Biochemist: The target is a DUF4275 family protein from Roseobacteraceae, possibly just one domain of it.

Its sequence is: MSLKKIQIESLLSEHEVDFSPVQSNESEQFKRLWLVAYAARVKKETGVWIHNRFRWHGFSYGFQSAVSGSDALTAYQSQWQAPYVIFDEEDTWAYHCTSEKYPDLTSSRADIYVAHHNMKWTMVFTHEQPHIGPYLAFKSKNVD

The starting design, an 85-residue minibinder, is: MAREILDSLFEIYEGAEDAGELADSFKEAARESKSLLTRFIAAALYGMLIDADENGLSEDDALEDVEDFLRDLQDVDEEFRAEQQ

What does the site look like?

Structural biologist: Much of it is helical, with the target's nonpolar F30, L33, L35 and V36 among polar and charged residues such as E26, Q29, R32 and K43. Nearby strands and loops add V85, H96, H117 and W49. The binder faces this surface mainly with helices 3 and 4. All structures and binding outcomes here are computed predictions, not measurements.

Biochemist: What happens with D75Y in the binder?

Structural biologist: Predicted binding is much weaker. D75, on helix 4, forms a salt bridge with the target's K43 and a hydrogen bond to its W49. The mutant cannot be placed reliably on the target, plausibly because tyrosine removes the negative charge and adds a bulky ring.

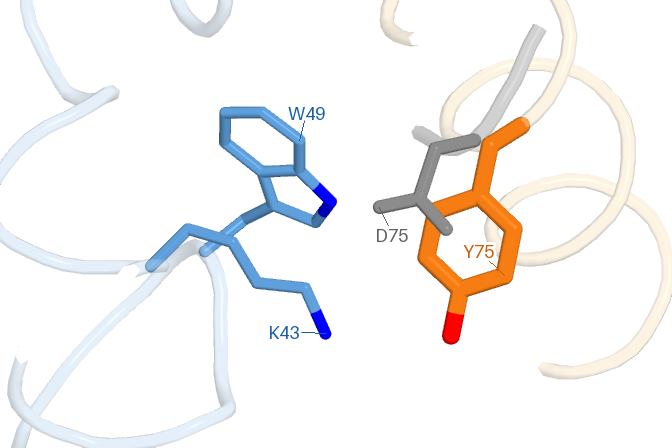
D75Y, with the old side chain in gray, the new one in orange, and target residues K43 and W49 in blue. The close-ups each come from a single predicted structure, whose polar contacts are dashed; the discussion ignores those that don't recur across predictions.

Biochemist: What about D75L together with D77W?

Structural biologist: This mutant ranks far lower than the starting design. These helix 4 aspartates pair with the target's K43 and R32, respectively, and neither leucine nor tryptophan can form a salt bridge. No dependable binding arrangement emerges, and the share of each change is unknown.

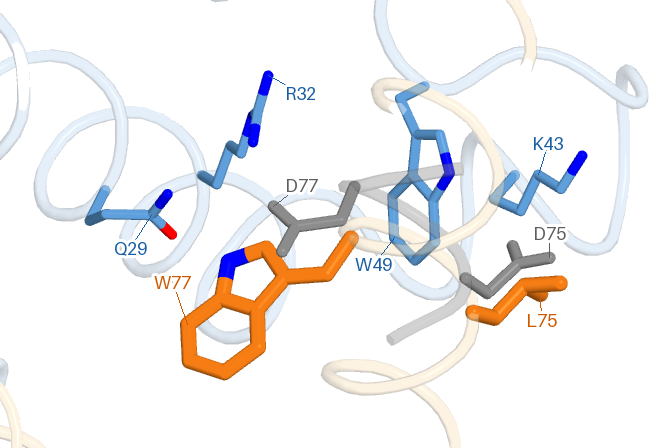
D75L and D77W beside target residues Q29, R32, K43 and W49.

Biochemist: How does F80R fare?

Structural biologist: It comes out far behind in the prediction. F80, late in helix 4, rests against the target's L35, W49 and I50. Arginine probably suits that nonpolar patch poorly, though the mutant's placement is too uncertain to show how.

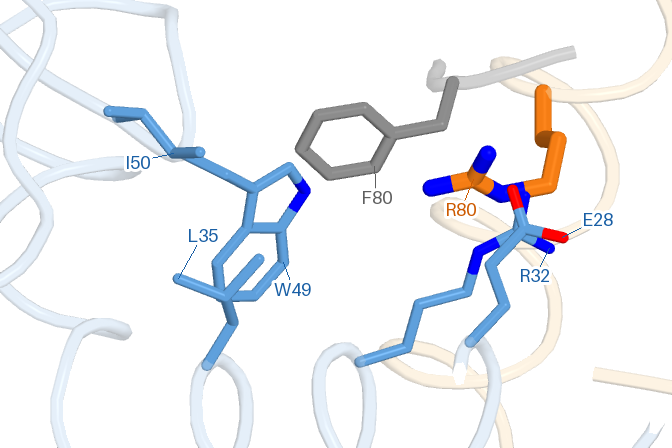
F80R laid onto the earlier design's pose, with target residues R32, L35, W49 and I50.

Biochemist: And D65N with F69V?

Structural biologist: The modelled interface deteriorates sharply, leaving no well-defined complex. On helix 4, D65 only grazes the target's V143, whereas F69 covers its L33 and V36. Valine may be too short to reach that surface, but the charge lost at position 65 could also matter.

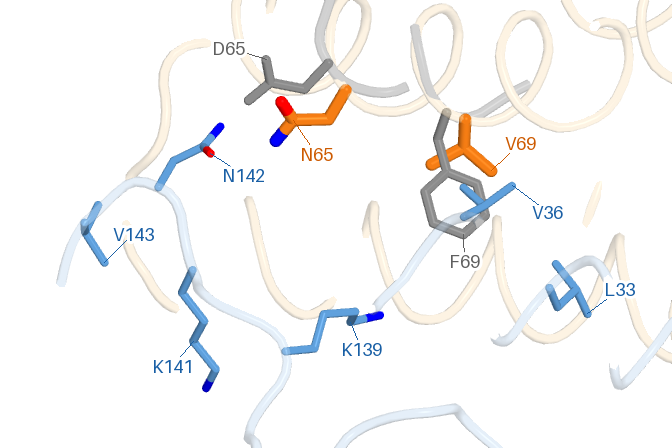
D65N and F69V near target residues L33, V36 and V143.

Biochemist: What does pairing F40I with D77W do?

Structural biologist: The pair underperforms in silico, and its docking is uncertain. F40, on helix 3, nestles among the target's F30, L33, V85 and H117. Branched isoleucine may fit there less well than a flat ring, but the mutant also gives up the aspartate that pairs with target R32.

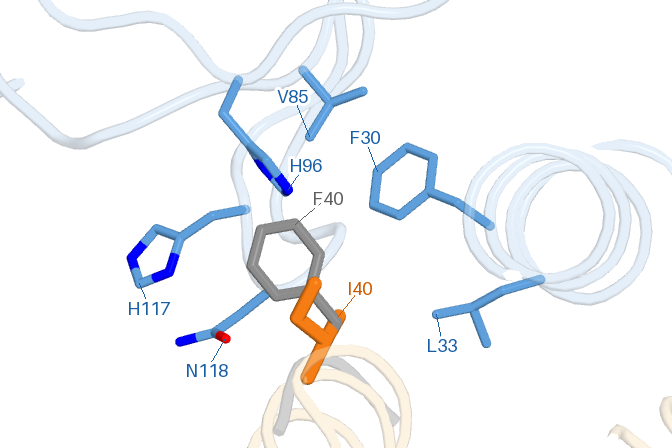
F40I among target residues F30, L33, V85 and H117.

Biochemist: Suppose the changes are S35K and F80E.

Structural biologist: Predicted binding is far weaker, with no trustworthy geometry. S35, in a binder loop, only brushes the target's E26. Glutamate at position 80 puts a charge where a ring meets nonpolar side chains, which echoes F80R, although S35K cannot be cleared.

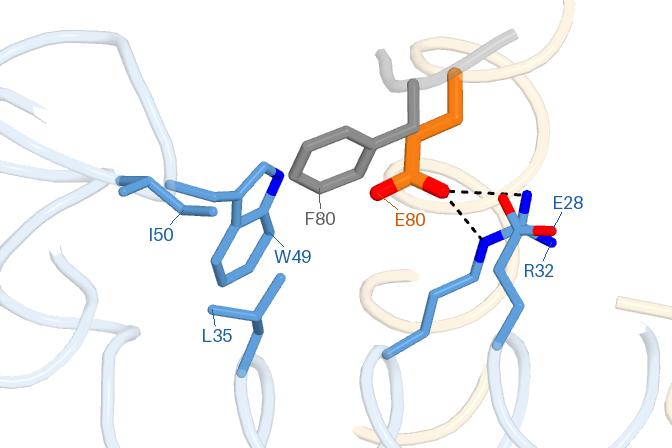
F80E with target residues R32, L35, W49 and I50.

Biochemist: What about I41T with G47A?

Structural biologist: This mutant ranks higher and becomes the current lead, so both helix 3 changes carry forward. I41 lies against the target's L33, which the smaller threonine hardly reaches. G47 has no steady partner, while alanine just meets target N118. These contacts do not explain the gain. Alanine generally favors a helix more than glycine does, but neither change is tested alone.

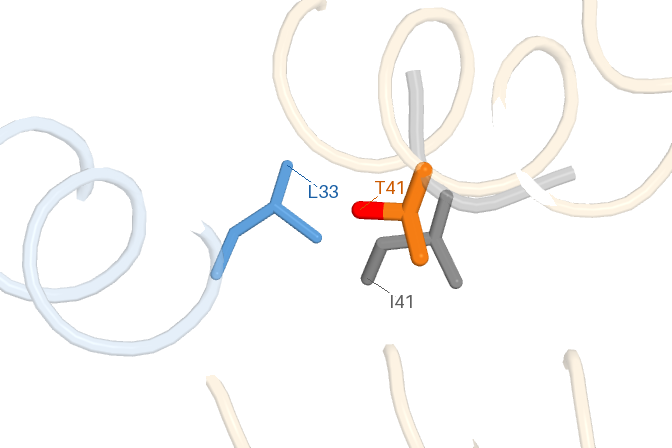
I41T next to target residue L33.

Biochemist: What does L37F do on that background?

Structural biologist: It comes out about level in the prediction, so the current lead keeps leucine. L37, on helix 3, contacts the target's Q29 and F30. Phenylalanine also reaches its E26 and L33, and binder residues 36 and 37 gain backbone hydrogen bonds to E26. Extra contacts need not mean a better design.

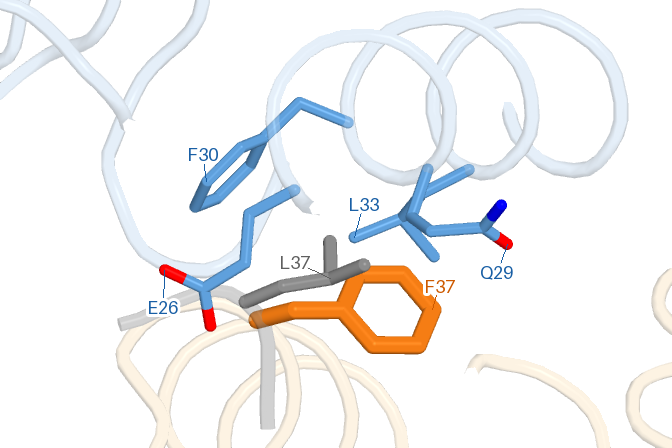
L37F with target residues E26, Q29, F30 and L33.

Biochemist: And A2Y combined with F69D?

Structural biologist: That combination ranks lower than the current lead. On helix 1, tyrosine keeps alanine's contact with target Q29 and adds R32. Aspartate at position 69 retains the target's V36 and forms salt bridges with its K139 and K141, but lets go of L33. Helix 3 also gains some contacts while losing others, including binder L36 against target F30. The new charge pairs may not repay the lost nonpolar packing, though A2Y could contribute.

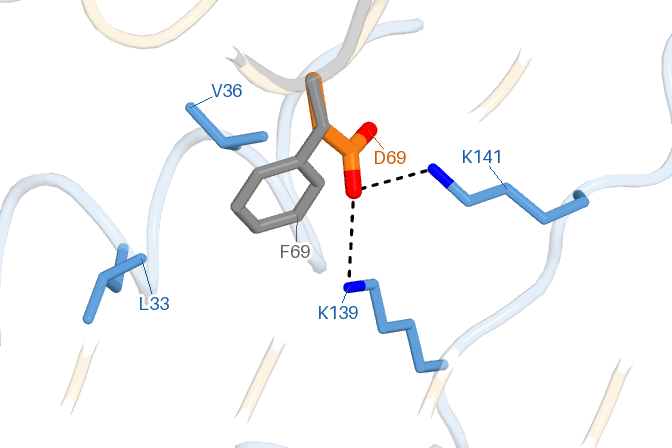
F69D with target residues L33, V36, K139 and K141.

Biochemist: How do F40L and V76A do together?

Structural biologist: They underperform heavily in silico, and the binder finds no settled position. In the current lead, F40 sits among the target's F30, V85, H96 and H117, while V76, on helix 4, fits against its R32, L35, V36 and W49. Both replacements are nonpolar but smaller, suggesting that size and shape matter at one or both positions.

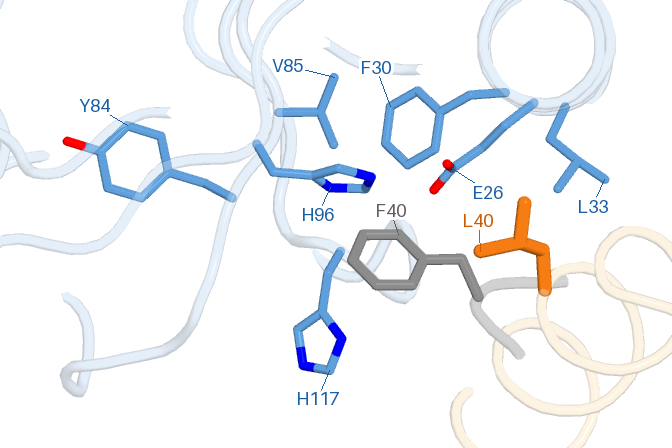
F40L among target residues F30, V85, H96 and H117.

Biochemist: What is the result of F69H plus D75E?

Structural biologist: The modelled interface deteriorates greatly, and the new contacts cannot be assigned. Histidine offers a more polar ring to the target's L33 and V36. Glutamate keeps the charge, but its extra length may disturb the pairing with target K43 and W49. Either change could be responsible.

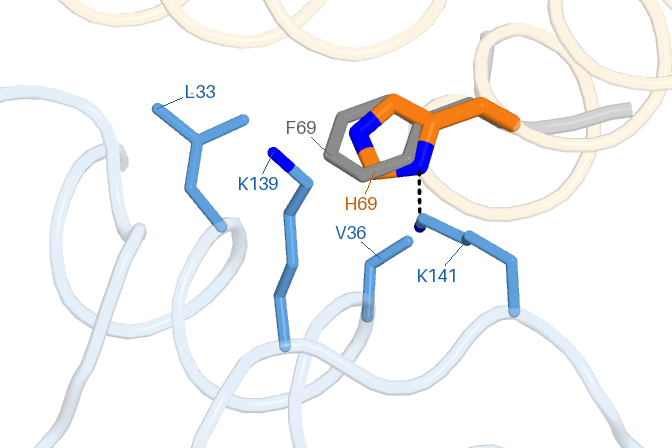
F69H beside target residues L33, V36, K139 and K141.

Biochemist: And F80Q by itself?

Structural biologist: Predicted binding is weaker. Glutamine leaves the target's L35, W49 and I50 and hydrogen bonds to its R32. Binder E79 gains a hydrogen bond to W49, but binder V76 loses its packing against L35 and V36. Even an uncharged polar residue here seems to unsettle its neighbors.

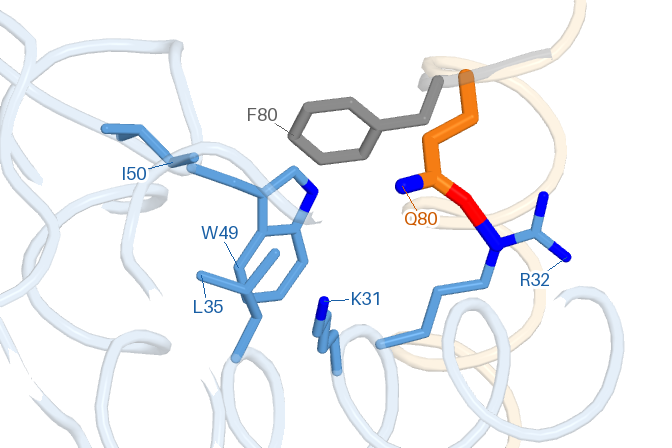
F80Q with target residues R32, L35, W49 and I50.

Biochemist: What happens with R81E?

Structural biologist: It outperforms the current lead in silico and is carried forward. Both arginine and glutamate, near the end of helix 4, make only glancing contact with the target's R32. The likely explanation is electrostatic: a negative charge replaces a positive one near that arginine, which can help without a direct salt bridge.

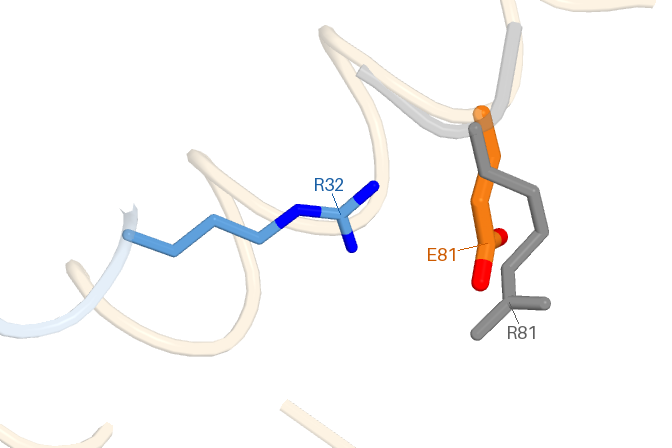
R81E near target residue R32.

Biochemist: What about F40N with V76W?

Structural biologist: This mutant falls far behind in the prediction, with no credible docking. Asparagine puts a small polar group where F40 meets the target's F30, Y84, V85, H96 and H117. Tryptophan may overcrowd valine's place against target L35, V36 and W49. The two effects cannot be separated.

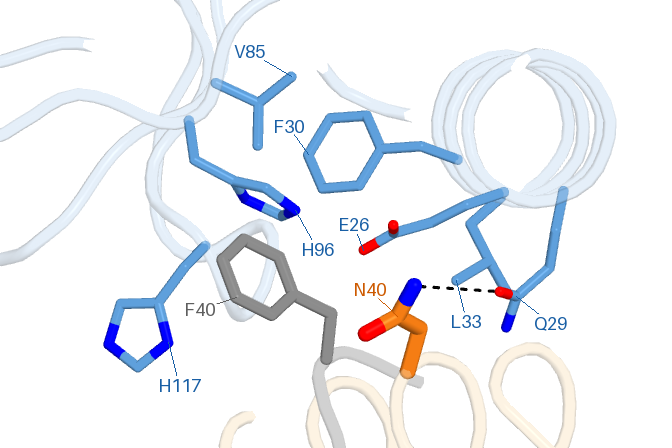
F40N among target residues F30, V85, H96 and H117.

Biochemist: And M48I with F80M?

Structural biologist: The modelled interface improves, and both changes join the current lead. Position 48, on helix 3, only skims the target's K139 with either side chain. M80 keeps phenylalanine's contact with target R32 but not with L35 or I50, while binder N55 gains packing against target K141. The contacts give no clear cause, but in this pairing position 80 can do without a ring.

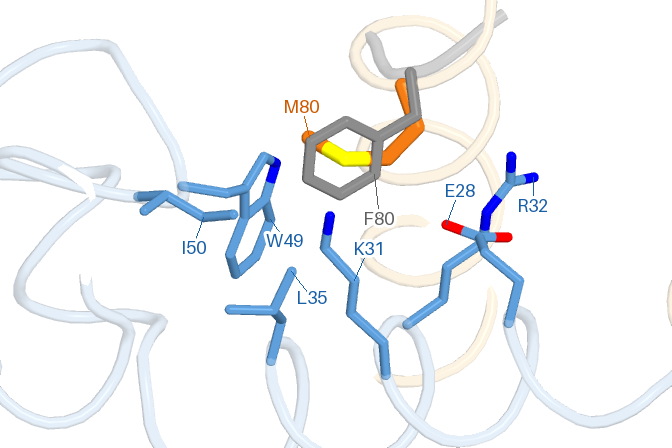
F80M with target residues R32, L35, W49 and I50.

Biochemist: How does the mutant with N55E and V76K compare?

Structural biologist: It ranks far lower, and its position on the target is unresolved. Lysine brings a long, positive side chain to valine's largely nonpolar niche, next to the target's positive R32. That is a plausible cause, but N55E also alters the helix 3 residue lying against target K141.

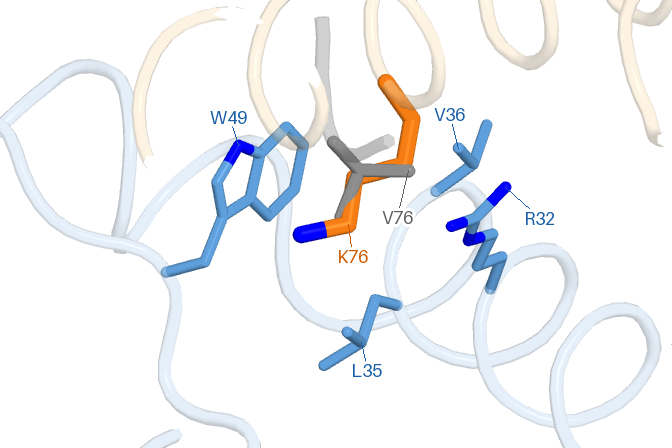
V76K among target residues R32, L35, V36 and W49.

Biochemist: What does A2F do alone?

Structural biologist: It underperforms in silico. The ring keeps alanine's contact with target Q29 and reaches R32, and binder F69 picks up target A37. However, binder N55 leaves K141, and binder E79 loses its hydrogen bond to the backbone of target W49. Bulk on helix 1 may shift the binder at a cost elsewhere.

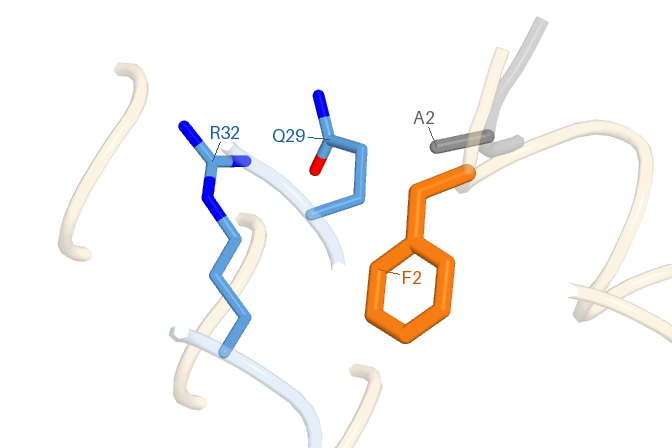
A2F beside target residues Q29 and R32.

Biochemist: And A2F together with D77N?

Structural biologist: Predicted binding is much weaker than for the current lead. The losses seen with A2F recur, and binder F40 parts from target Y84. Asparagine at position 77 offers the target's R32 a hydrogen bond in place of a salt bridge. Since A2F alone costs less, the negative charge appears to matter, at least in this background.

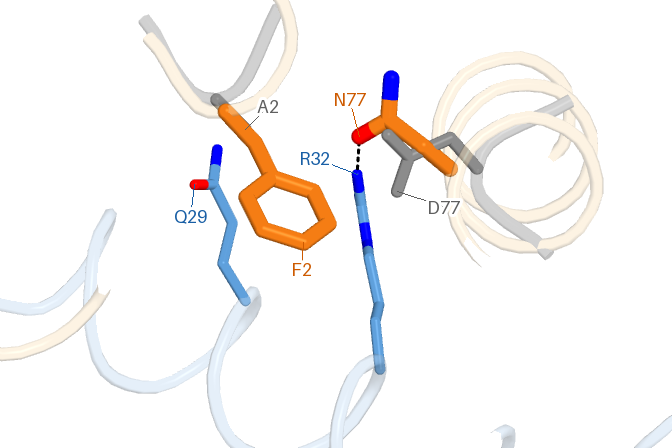
A2F and D77N with target residues Q29 and R32.

Biochemist: What about D72G?

Structural biologist: It comes out behind in the prediction. D72 leans on the target's V36 and W49, which glycine scarcely reaches, although binder F69 gains contact with target A37. Removing the side chain probably costs useful packing and may make helix 4 less stable.

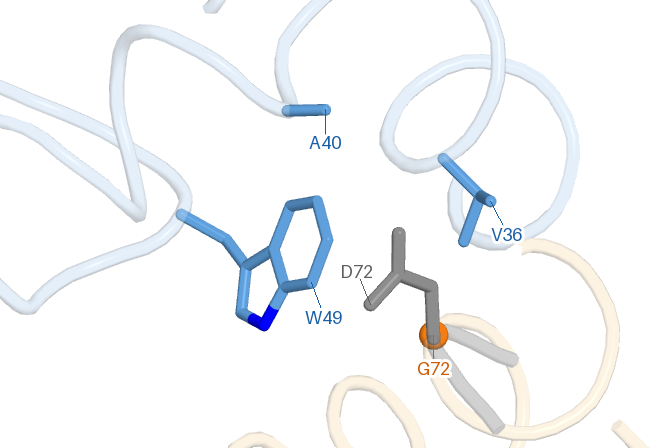
D72G near target residues V36, A40 and W49.

Biochemist: Which design is best overall?

Structural biologist: The one carrying I41T, G47A, M48I, F80M and R81E. It ranks far higher than the starting design, and its interface is predicted with confidence.

Its sequence is: MAREILDSLFEIYEGAEDAGELADSFKEAARESKSLLTRFTAAALYAILIDADENGLSEDDALEDVEDFLRDLQDVDEEMEAEQQ

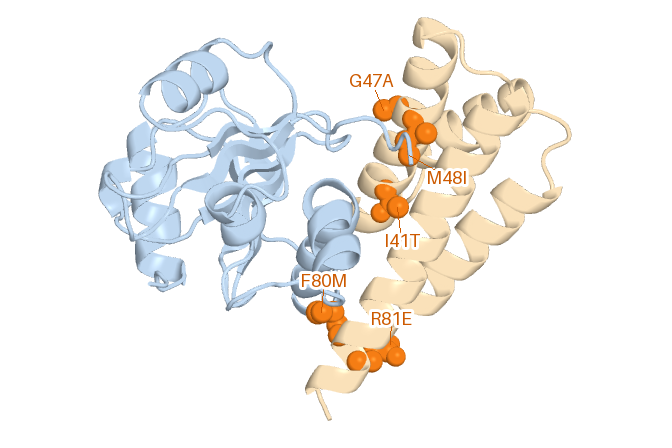
The whole final complex, with the target in pale blue, the binder in pale orange, and side chains that differ from the start as orange spheres.

Biochemist: So what does this target want from a binder?

Structural biologist: The predictions favor a closely fitted nonpolar center. On helix 3, L36, L37 and F40 gather around the target's F30, with F40 extending to its V85, H96 and H117. On helix 4, F69 and L73 cover target L33 and V36, and V76 sits against L35 and W49. Phenylalanine at 40 and 69 and valine at 76 look worth keeping, though that evidence comes entirely from paired changes.

They also favor acidic residues along helix 4: D75 and E79 facing the target's K43 and W49, D77 pairing with its R32, and E81 nearby. D72 appears to contribute through packing. Position 80 does best with a nonpolar side chain, either phenylalanine or, alongside M48I, methionine.

The predictions argue against polar or charged residues at binder position 80, bulky rings at 2, glycine at 72, and loss of the aspartates at 75 and 77. The predicted gains come from changes around the edge of the interface that leave its central residues and salt bridges in place.